User: The target is thymidylate kinase from Gammaproteobacteria.

Target sequence: MDLMHAQAEFEAGHLTGAAAEPSEKGNGWHLLFHTPTGKIEMLTDHSGHERLYHTLKQVTEVGRDIGFESIRVEEHF

Starting minibinder sequence: SEKERRIQAVINEFSKILFKIAEIPSEKERERAGEVFKEMFVKEVVEKGFSFDDSVRALYFVMKEVGKKYPGRREFIKKLFRATKRELKKVYGQ

Here is the predicted structure of the unmutated complex.
């Protein structure tokens, strides 16, 4: 989902949390959204391409702009 | 790139170390070995001049590799990840 869609889903209460995950494709971080069904959604640009942020600080700031109080690093090992 | 190669070398080295730790049957001995792993990893990434972000990414991929090979150790791996990340935050002033 893109940023505007993620903001709408957050405001609707459809997102239970957000987490940062390192990208396997490059140097950086993806922002992931958790849903009540257990489905995981990724932040994309307007065209549906994966968004990659260079620092955890940047990802945390984006998560806060959406409305999350905090972002954790993903722990699905 | 050269930076990515250095990060991958640390991932490979510390994955091998943690594989051996994951094989320790005694929970007490495994936890003690985990503390040594934490100290060694933090020292290595700092000495090699990794950024905070690169250090956490390297740690994440180590835990991912070990969790794939030792699924029965995933709780140990999560606890060690959290503890090592806390130490990285402290050392890097994050």
């Amino acid at each position: 989902m893109d940023l505007m869609h993620a903001q709408a889903e957050f405001e609707a209460g459809h997102l239970t949390g957000a987490a940062a995950e390192p990208s396997e494709k490059g140097n950086g971080w993806h922002l992931l959204f958790h849903t009540p069904t257990g489905k995981i959604e990724m932040l994309t640009d307007h065209s549906g391409h994966e968004r990659l942020y260079h620092t955890l600080k940047q990802v945390t700031e984006v998560g806060r702009d959406i409305g999350f109080e905090s972002i954790r690093v993903e722990e699905h090992f | 790139s050269e930076k990515e190669r250095r990060i991958q070398a640390v991932i490979n080295e510390f994955s091998k170390i943690l594989f051996k730790i994951a094989e320790i049957p005694s929970e007490k001995e495994r936890e003690r070995a985990g503390e040594v792993f934490k100290e060694m990893f933090v020292k290595e990434v700092v000495e090699k001049g990794f950024s905070f972000d690169d250090s956490v990414r390297a740690l994440y991929f180590v835990m991912k590799e070990v969790g794939k090979k030792y699924p029965g150790r995933r709780e140990f791996i999560k606890k060690l990840f959290r503890a090592t990340k806390r130490e990285l935050k402290k050392v890097y002033g994050q």

All structures and binding outcomes here are predictions from a modeled interface, not measurements.

What happens in the first round, with binder mutations Y60M and R82I?

Advisor: The pair is predicted to be strongly deleterious. In the starting binder, Tyr60 on helix 3 hydrogen-bonds to target Glu21 and rests against Pro22 and Phe77, while Arg82 on helix 4 forms a salt bridge with target Glu75. Neither replacement can supply those polar interactions, though the variant cannot be placed reliably enough to read its contacts. The start remains the reference, the design to beat.

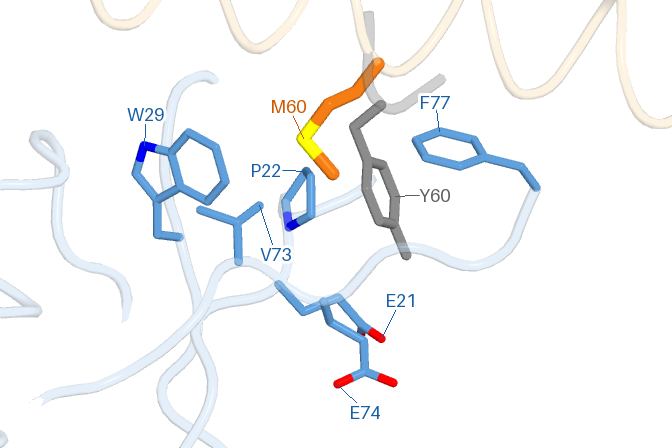
Y60M near target Glu21, Pro22 and Phe77, with the old side chain gray, the new one orange and target residues blue. Here and below, any dashes link polar atoms that lie close in one sampled model; some don't hold up in repeat predictions, and the text doesn't count them.

User: What about F61L with K64N?

Advisor: This is a much poorer predicted binder. On helix 3, Phe61 normally lies against target Pro22 and Glu24, and Lys64 hydrogen-bonds to the backbone of target His76. Shorter side chains may fail to reach, but there is again no dependable structure to confirm it.

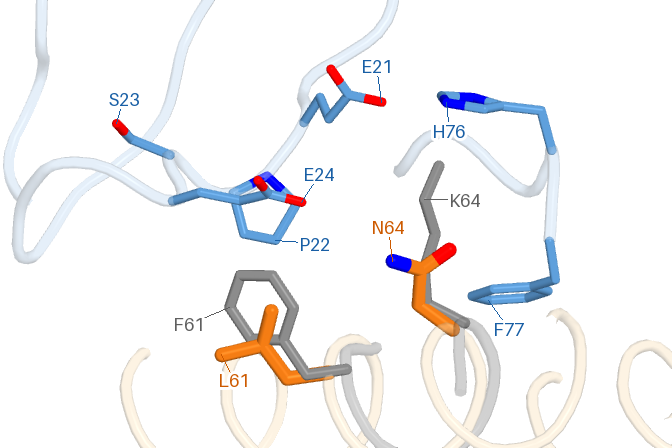
K64N and F61L near target Pro22, Glu24 and His76.

User: And E4Q with R57M?

Advisor: These are predicted to be beneficial, and both enter the reference. Arg57 on helix 3 contacts target Pro22 and Trp29 and hydrogen-bonds to Asn27. Methionine trades Asn27 for target Gly26 and Gly28, and this largely nonpolar patch may suit an uncharged chain. Gln4 on helix 1 only grazes target Lys25, though its share cannot be separated. Elsewhere, binder Lys78 gains contact with target Glu75, and binder Phe61 loses target Glu24.

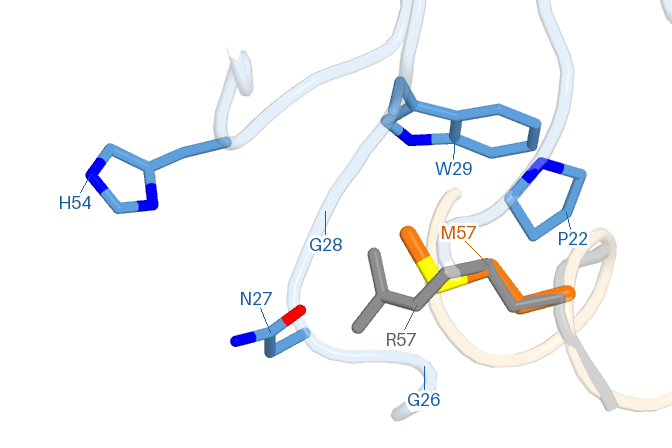
R57M among target Pro22, Gly26, Asn27, Gly28 and Trp29.

User: What does K85L do?

Advisor: It gives a better predicted binder and is carried forward. Lys85 on helix 4 only brushes target Val73 and Glu75, whereas leucine settles against Val73. The gain belongs to this single mutation, probably because it pairs two hydrophobic side chains. Binder Phe52 also picks up contact with target Leu56.

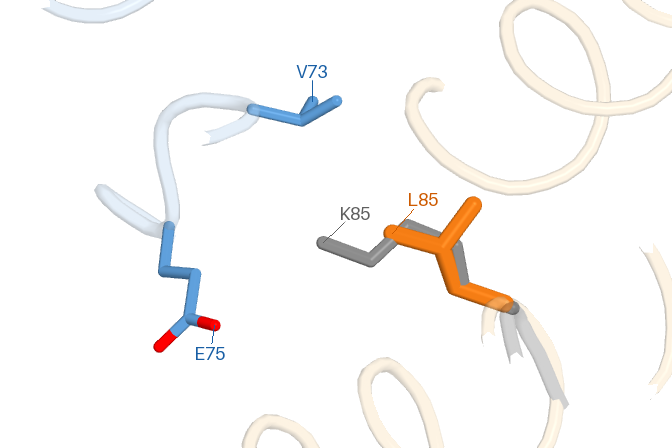
K85L beside target Val73 and Glu75.

User: How do K78S and R82E fare?

Advisor: They are predicted to be strongly deleterious. On helix 4, Ser78 replaces a light contact with a hydrogen bond to target Glu75. However, Glu82 puts a negative charge beside that same glutamate, where arginine makes a salt bridge. Turning attraction into repulsion is the likely cost.

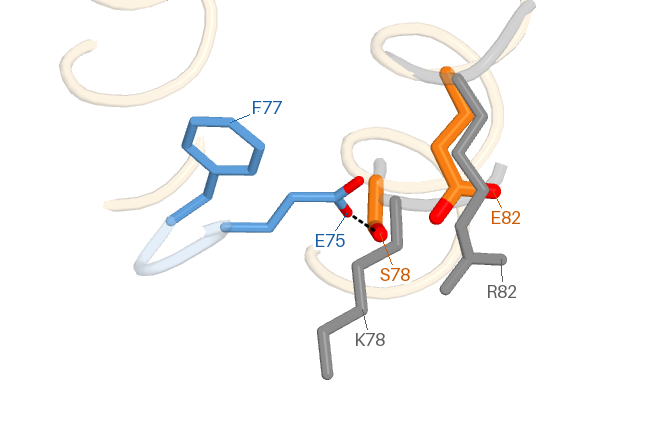
R82E and K78S near target Glu75 and Phe77.

User: What about D53H alone?

Advisor: Predicted binding is much poorer. Asp53 on helix 3 hydrogen-bonds to target Trp29 and the backbone of Leu56, while touching Thr55. Histidine keeps the Trp29 bond and the Thr55 contact but loses the backbone bond, and binder Tyr60 loses packing against target Glu21 and Glu74. The site seems to suit a compact carboxylate better than a ring.

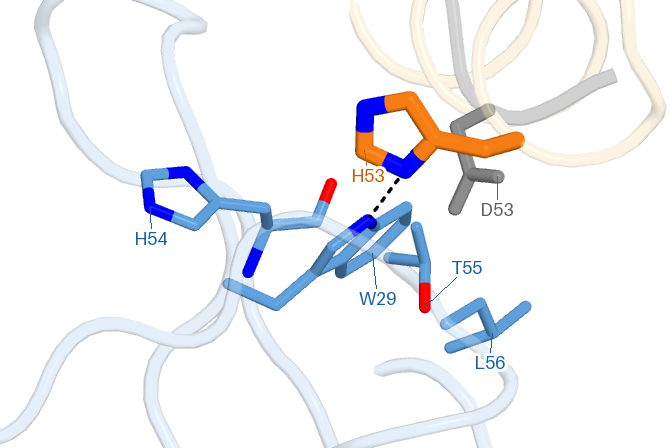
D53H beside target Trp29, Thr55 and Leu56.

User: And Y60L with F61Y?

Advisor: This round is predicted to be strongly deleterious. Leu60 finds hydrophobic contacts with target Trp29 and Val73 but cannot hydrogen-bond to Glu21. Tyr61 leaves target Pro22 and only skims Ser23 and Glu24, and binder Arg74 loses its bond to the backbone of target Phe77. The new packing apparently cannot cover these losses.

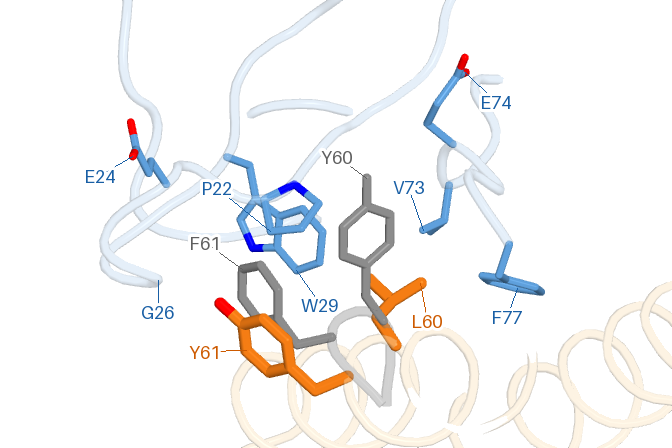
Y60L and F61Y near target Pro22, Glu24, Trp29, Val73 and Phe77.

User: What comes of Y60I with K64E?

Advisor: The result is a poorer predicted binder. Ile60 touches target Pro22, Trp29 and Val73 but gives up Glu21, Glu74 and Phe77. Glu64 loses lysine's bond to the backbone of target His76, plausibly because a carboxylate cannot donate a hydrogen bond. Binder Arg74 also loses its backbone bond, and Leu85 parts from target Val73.

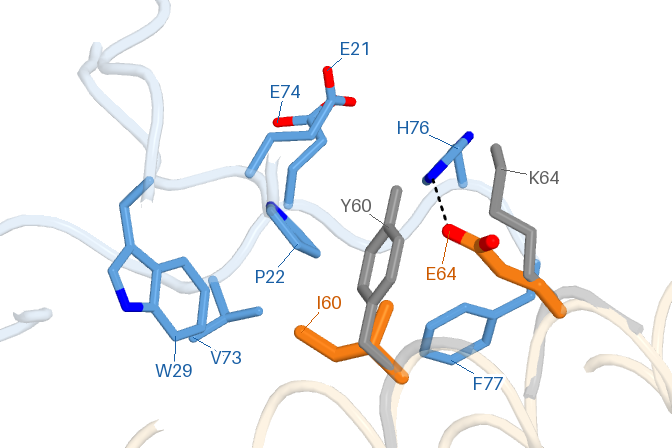
Y60I and K64E near target Glu21, Pro22, Val73 and His76.

User: How about M57Y with R74W?

Advisor: Together they are predicted to be strongly deleterious. Tyr57 gains a hydrogen bond to the backbone of target Glu24 but leaves Gly28 and Trp29. On helix 4, Arg74 both lies against target Phe77 and bonds to its backbone, whereas tryptophan makes no lasting target contact. Either mutation could be responsible.

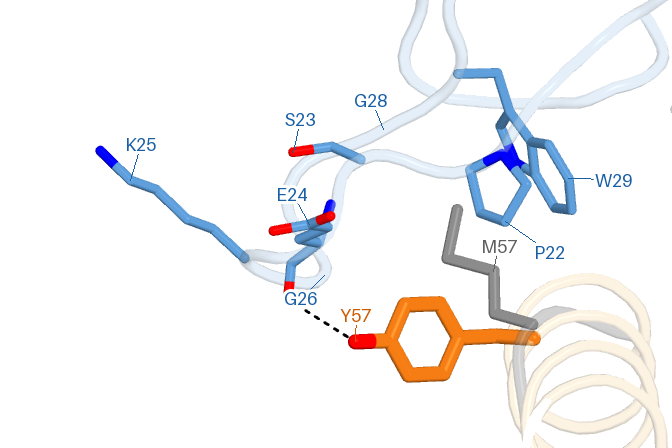
M57Y among target Pro22, Glu24, Gly26 and Trp29.

User: What do D53E and F61Y do?

Advisor: They make a far poorer predicted binder, which the contacts do not explain. Glu53 keeps aspartate's hydrogen bonds to target Trp29 and Leu56, and Tyr61 exchanges packing against target Pro22 for backbone bonds to Pro22, Ser23 and Glu24. Fitting a longer acid or burying a hydroxyl might carry a cost, but that is conjecture.

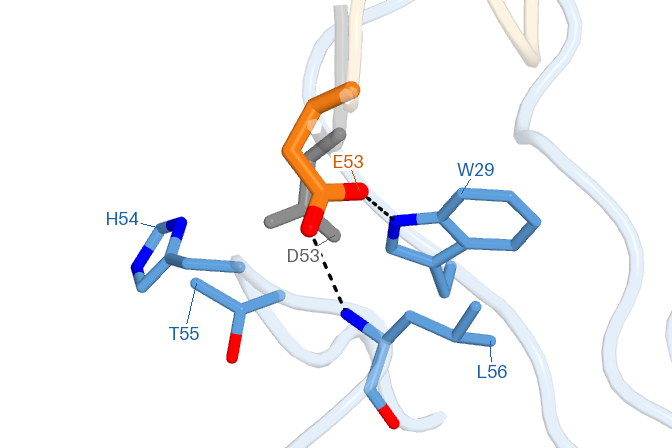
D53E beside target Trp29, Thr55 and Leu56.

User: And Y60M with K78Y?

Advisor: The predicted effect is strongly deleterious. Met60 reaches target Trp29 and Val73 but loses Glu21 and Phe77. Tyr78 and binder Lys64 now lean on target Phe77, and binder Gln4 bonds to the backbone of target Lys25. These additions may simply be worth less than the ring and hydroxyl of Tyr60.

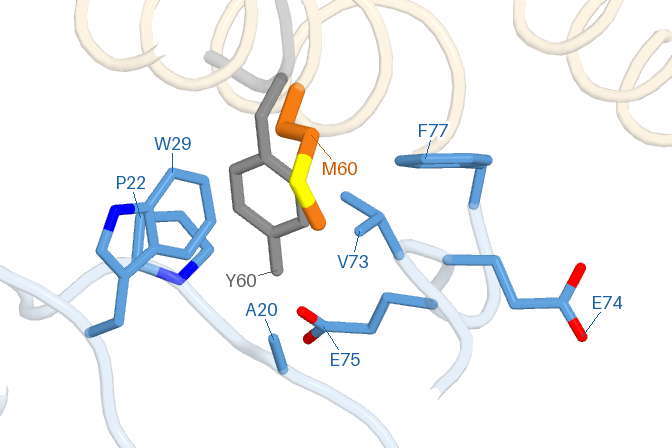
Y60M near target Pro22, Trp29, Val73 and Glu74.

User: What about Y60R with F61Y?

Advisor: This variant is a much poorer predicted binder. Arg60 forms a salt bridge with target Glu21, bonds to the backbone of Glu74 and still touches Pro22 and Phe77. Tyr61 swaps target Pro22 for a backbone bond to Ser23. The contacts offer no clear reason for so large a drop, though polar bonds may substitute badly for aromatic packing here.

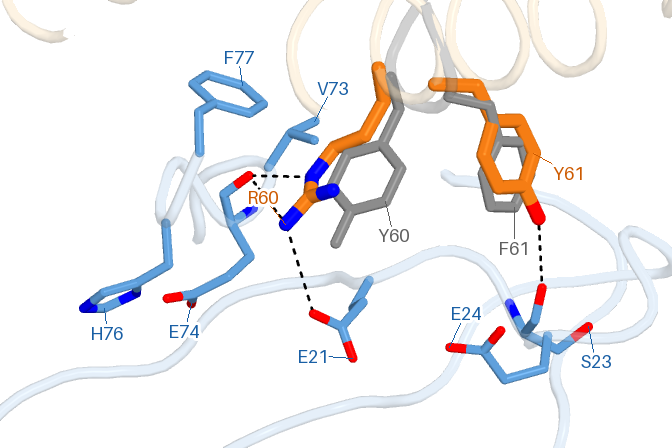
Y60R and F61Y near target Glu21, Ser23, Glu74 and Phe77.

User: How do R74A and F81I turn out?

Advisor: They are predicted to be strongly deleterious. Ala74 loses both of arginine's interactions with target Phe77. Phe81 on helix 4 spans target Val73, Glu75 and Phe77, but isoleucine reaches only Phe77. Binder Ile77 loses its contact with that ring too, so the smaller side chains probably leave this surface poorly covered.

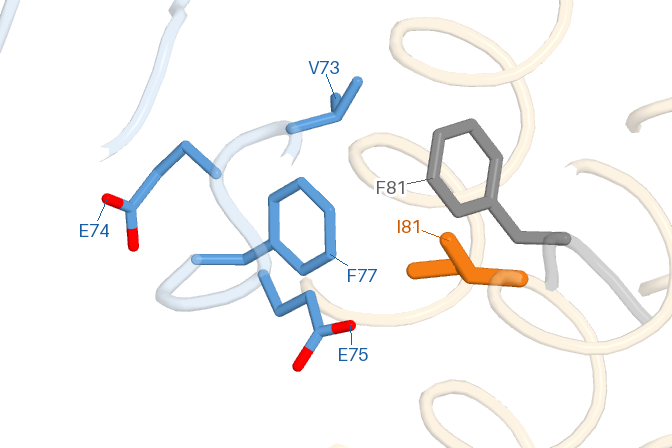
F81I beside target Val73, Glu75 and Phe77.

User: And Y60L with K78D?

Advisor: Predicted binding is far poorer, and the binder's placement is too uncertain to assign contacts. Leucine lacks the hydroxyl that Tyr60 offers target Glu21, and aspartate at binder position 78 could repel nearby target Glu75. Both explanations are inferences from the reference.

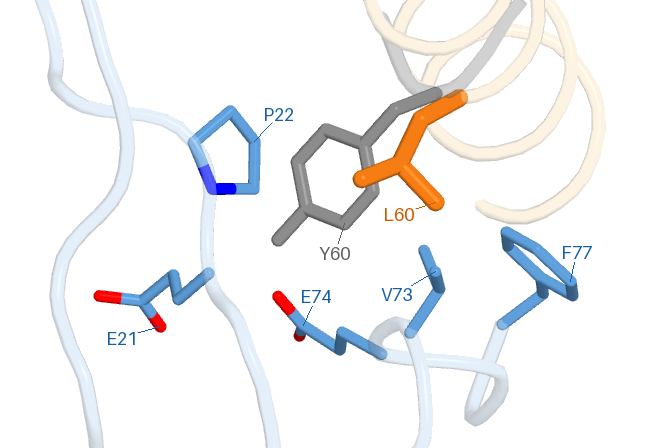
Y60L near target Glu21, Pro22 and Phe77.

User: What happens with N12D and M57A?

Advisor: The pair is predicted to be neutral, so the reference stands. Binder position 12 has no persistent target contact with either side chain. Ala57 keeps target Pro22 but loses Gly26, Gly28 and Trp29. This suggests that methionine's extra packing matters little, and that the earlier gain may owe more to removing arginine.

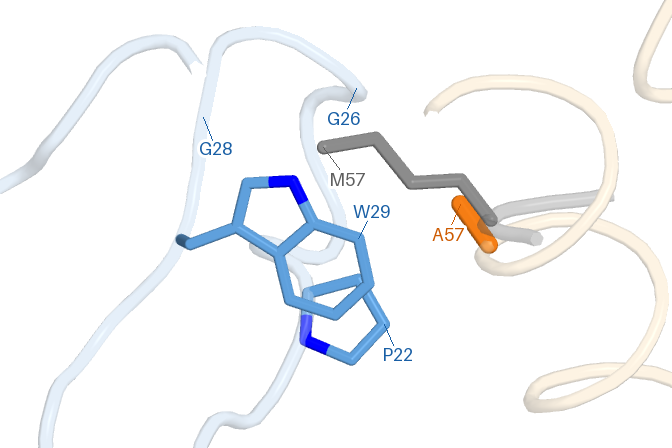
M57A among target Pro22, Gly26, Gly28 and Trp29.

User: How about I7K with A58I?

Advisor: These are predicted to be beneficial, and both join the reference. Ile7 on helix 1 makes no stable target contact, whereas lysine hydrogen-bonds to the backbone of target Gly26. Binder Phe61 also gains contact with that glycine. Position 58 on helix 3 has no regular target contact before or after, but isoleucine could help indirectly, so neither mutation earns sole credit.

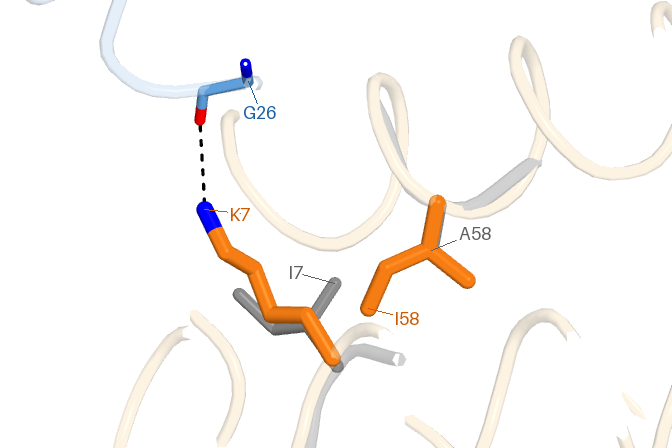
I7K and A58I with target Gly26.

User: And K16E with M57K?

Advisor: That is a poorer predicted binder. Position 16 on helix 1 makes no consistent target contact either way. Lys57 keeps target Pro22, Gly28 and Trp29 and bonds to the backbone of Gly26, while binder Phe61 loses that glycine. Alongside the arginine and alanine results, this hints that positive charge is unwelcome at position 57, though K16E may contribute.

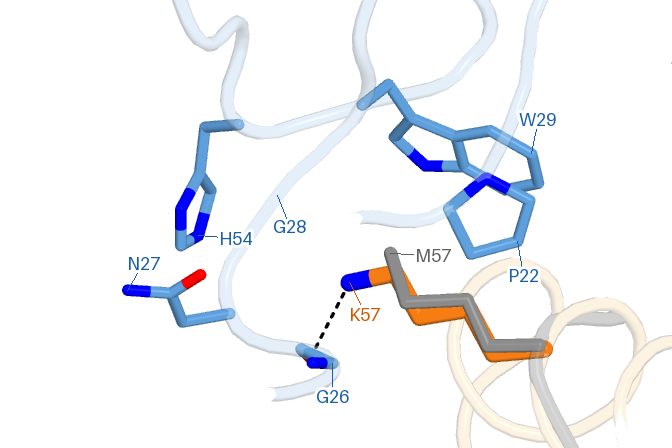
M57K among target Pro22, Gly26, Gly28 and Trp29.

User: Which design ranks highest overall?

Advisor: The reference carrying E4Q, I7K, R57M, A58I and K85L. It is a far better predicted binder than the start, and its interface is modeled with confidence.

Final sequence: SEKQRRKQAVINEFSKILFKIAEIPSEKERERAGEVFKEMFVKEVVEKGFSFDDSVMILYFVMKEVGKKYPGRREFIKKLFRATLRELKKVYGQ

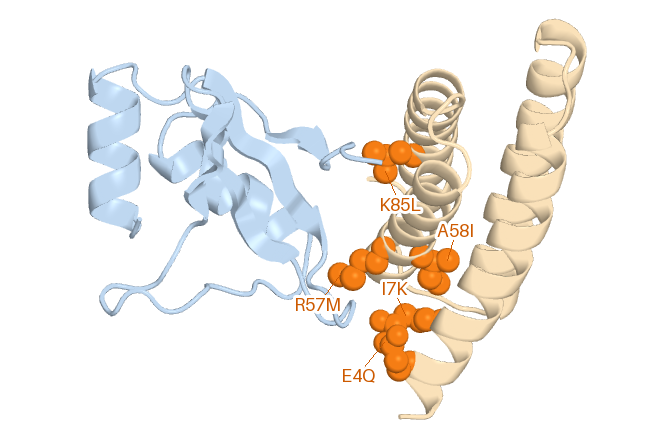
The final complex, with the target pale blue, the binder pale orange and side chains that differ from the start as orange spheres.

User: What does this target want from a binder?

Advisor: The predictions favor an interface carried by binder helices 3 and 4, combining hydrophobic packing with well-placed polar bonds.

On helix 3, they favor a short acid, Asp53, bonding to target Trp29 and the Leu56 backbone, and an uncharged methionine or alanine at position 57 beside target Pro22. Tyr60 supplies a ring for target Pro22 and Phe77 and a hydroxyl for Glu21. Phe61 adds a nonpolar ring against target Pro22 and Gly26, and Lys64 donates a bond to the target His76 backbone.

On helix 4, they favor Arg74, Ile77 and Phe81 around target Phe77, positive Arg82 opposite target Glu75, and hydrophobic Leu85 against target Val73. From helix 1, Lys7 may help by reaching the target Gly26 backbone.

The predictions argue against acids near target Glu75, larger residues at binder position 53, positive charge at 57, tyrosine at 61, and replacing Tyr60 or Arg74. Only K85L and D53H are assessed alone, so the other preferences are less certain.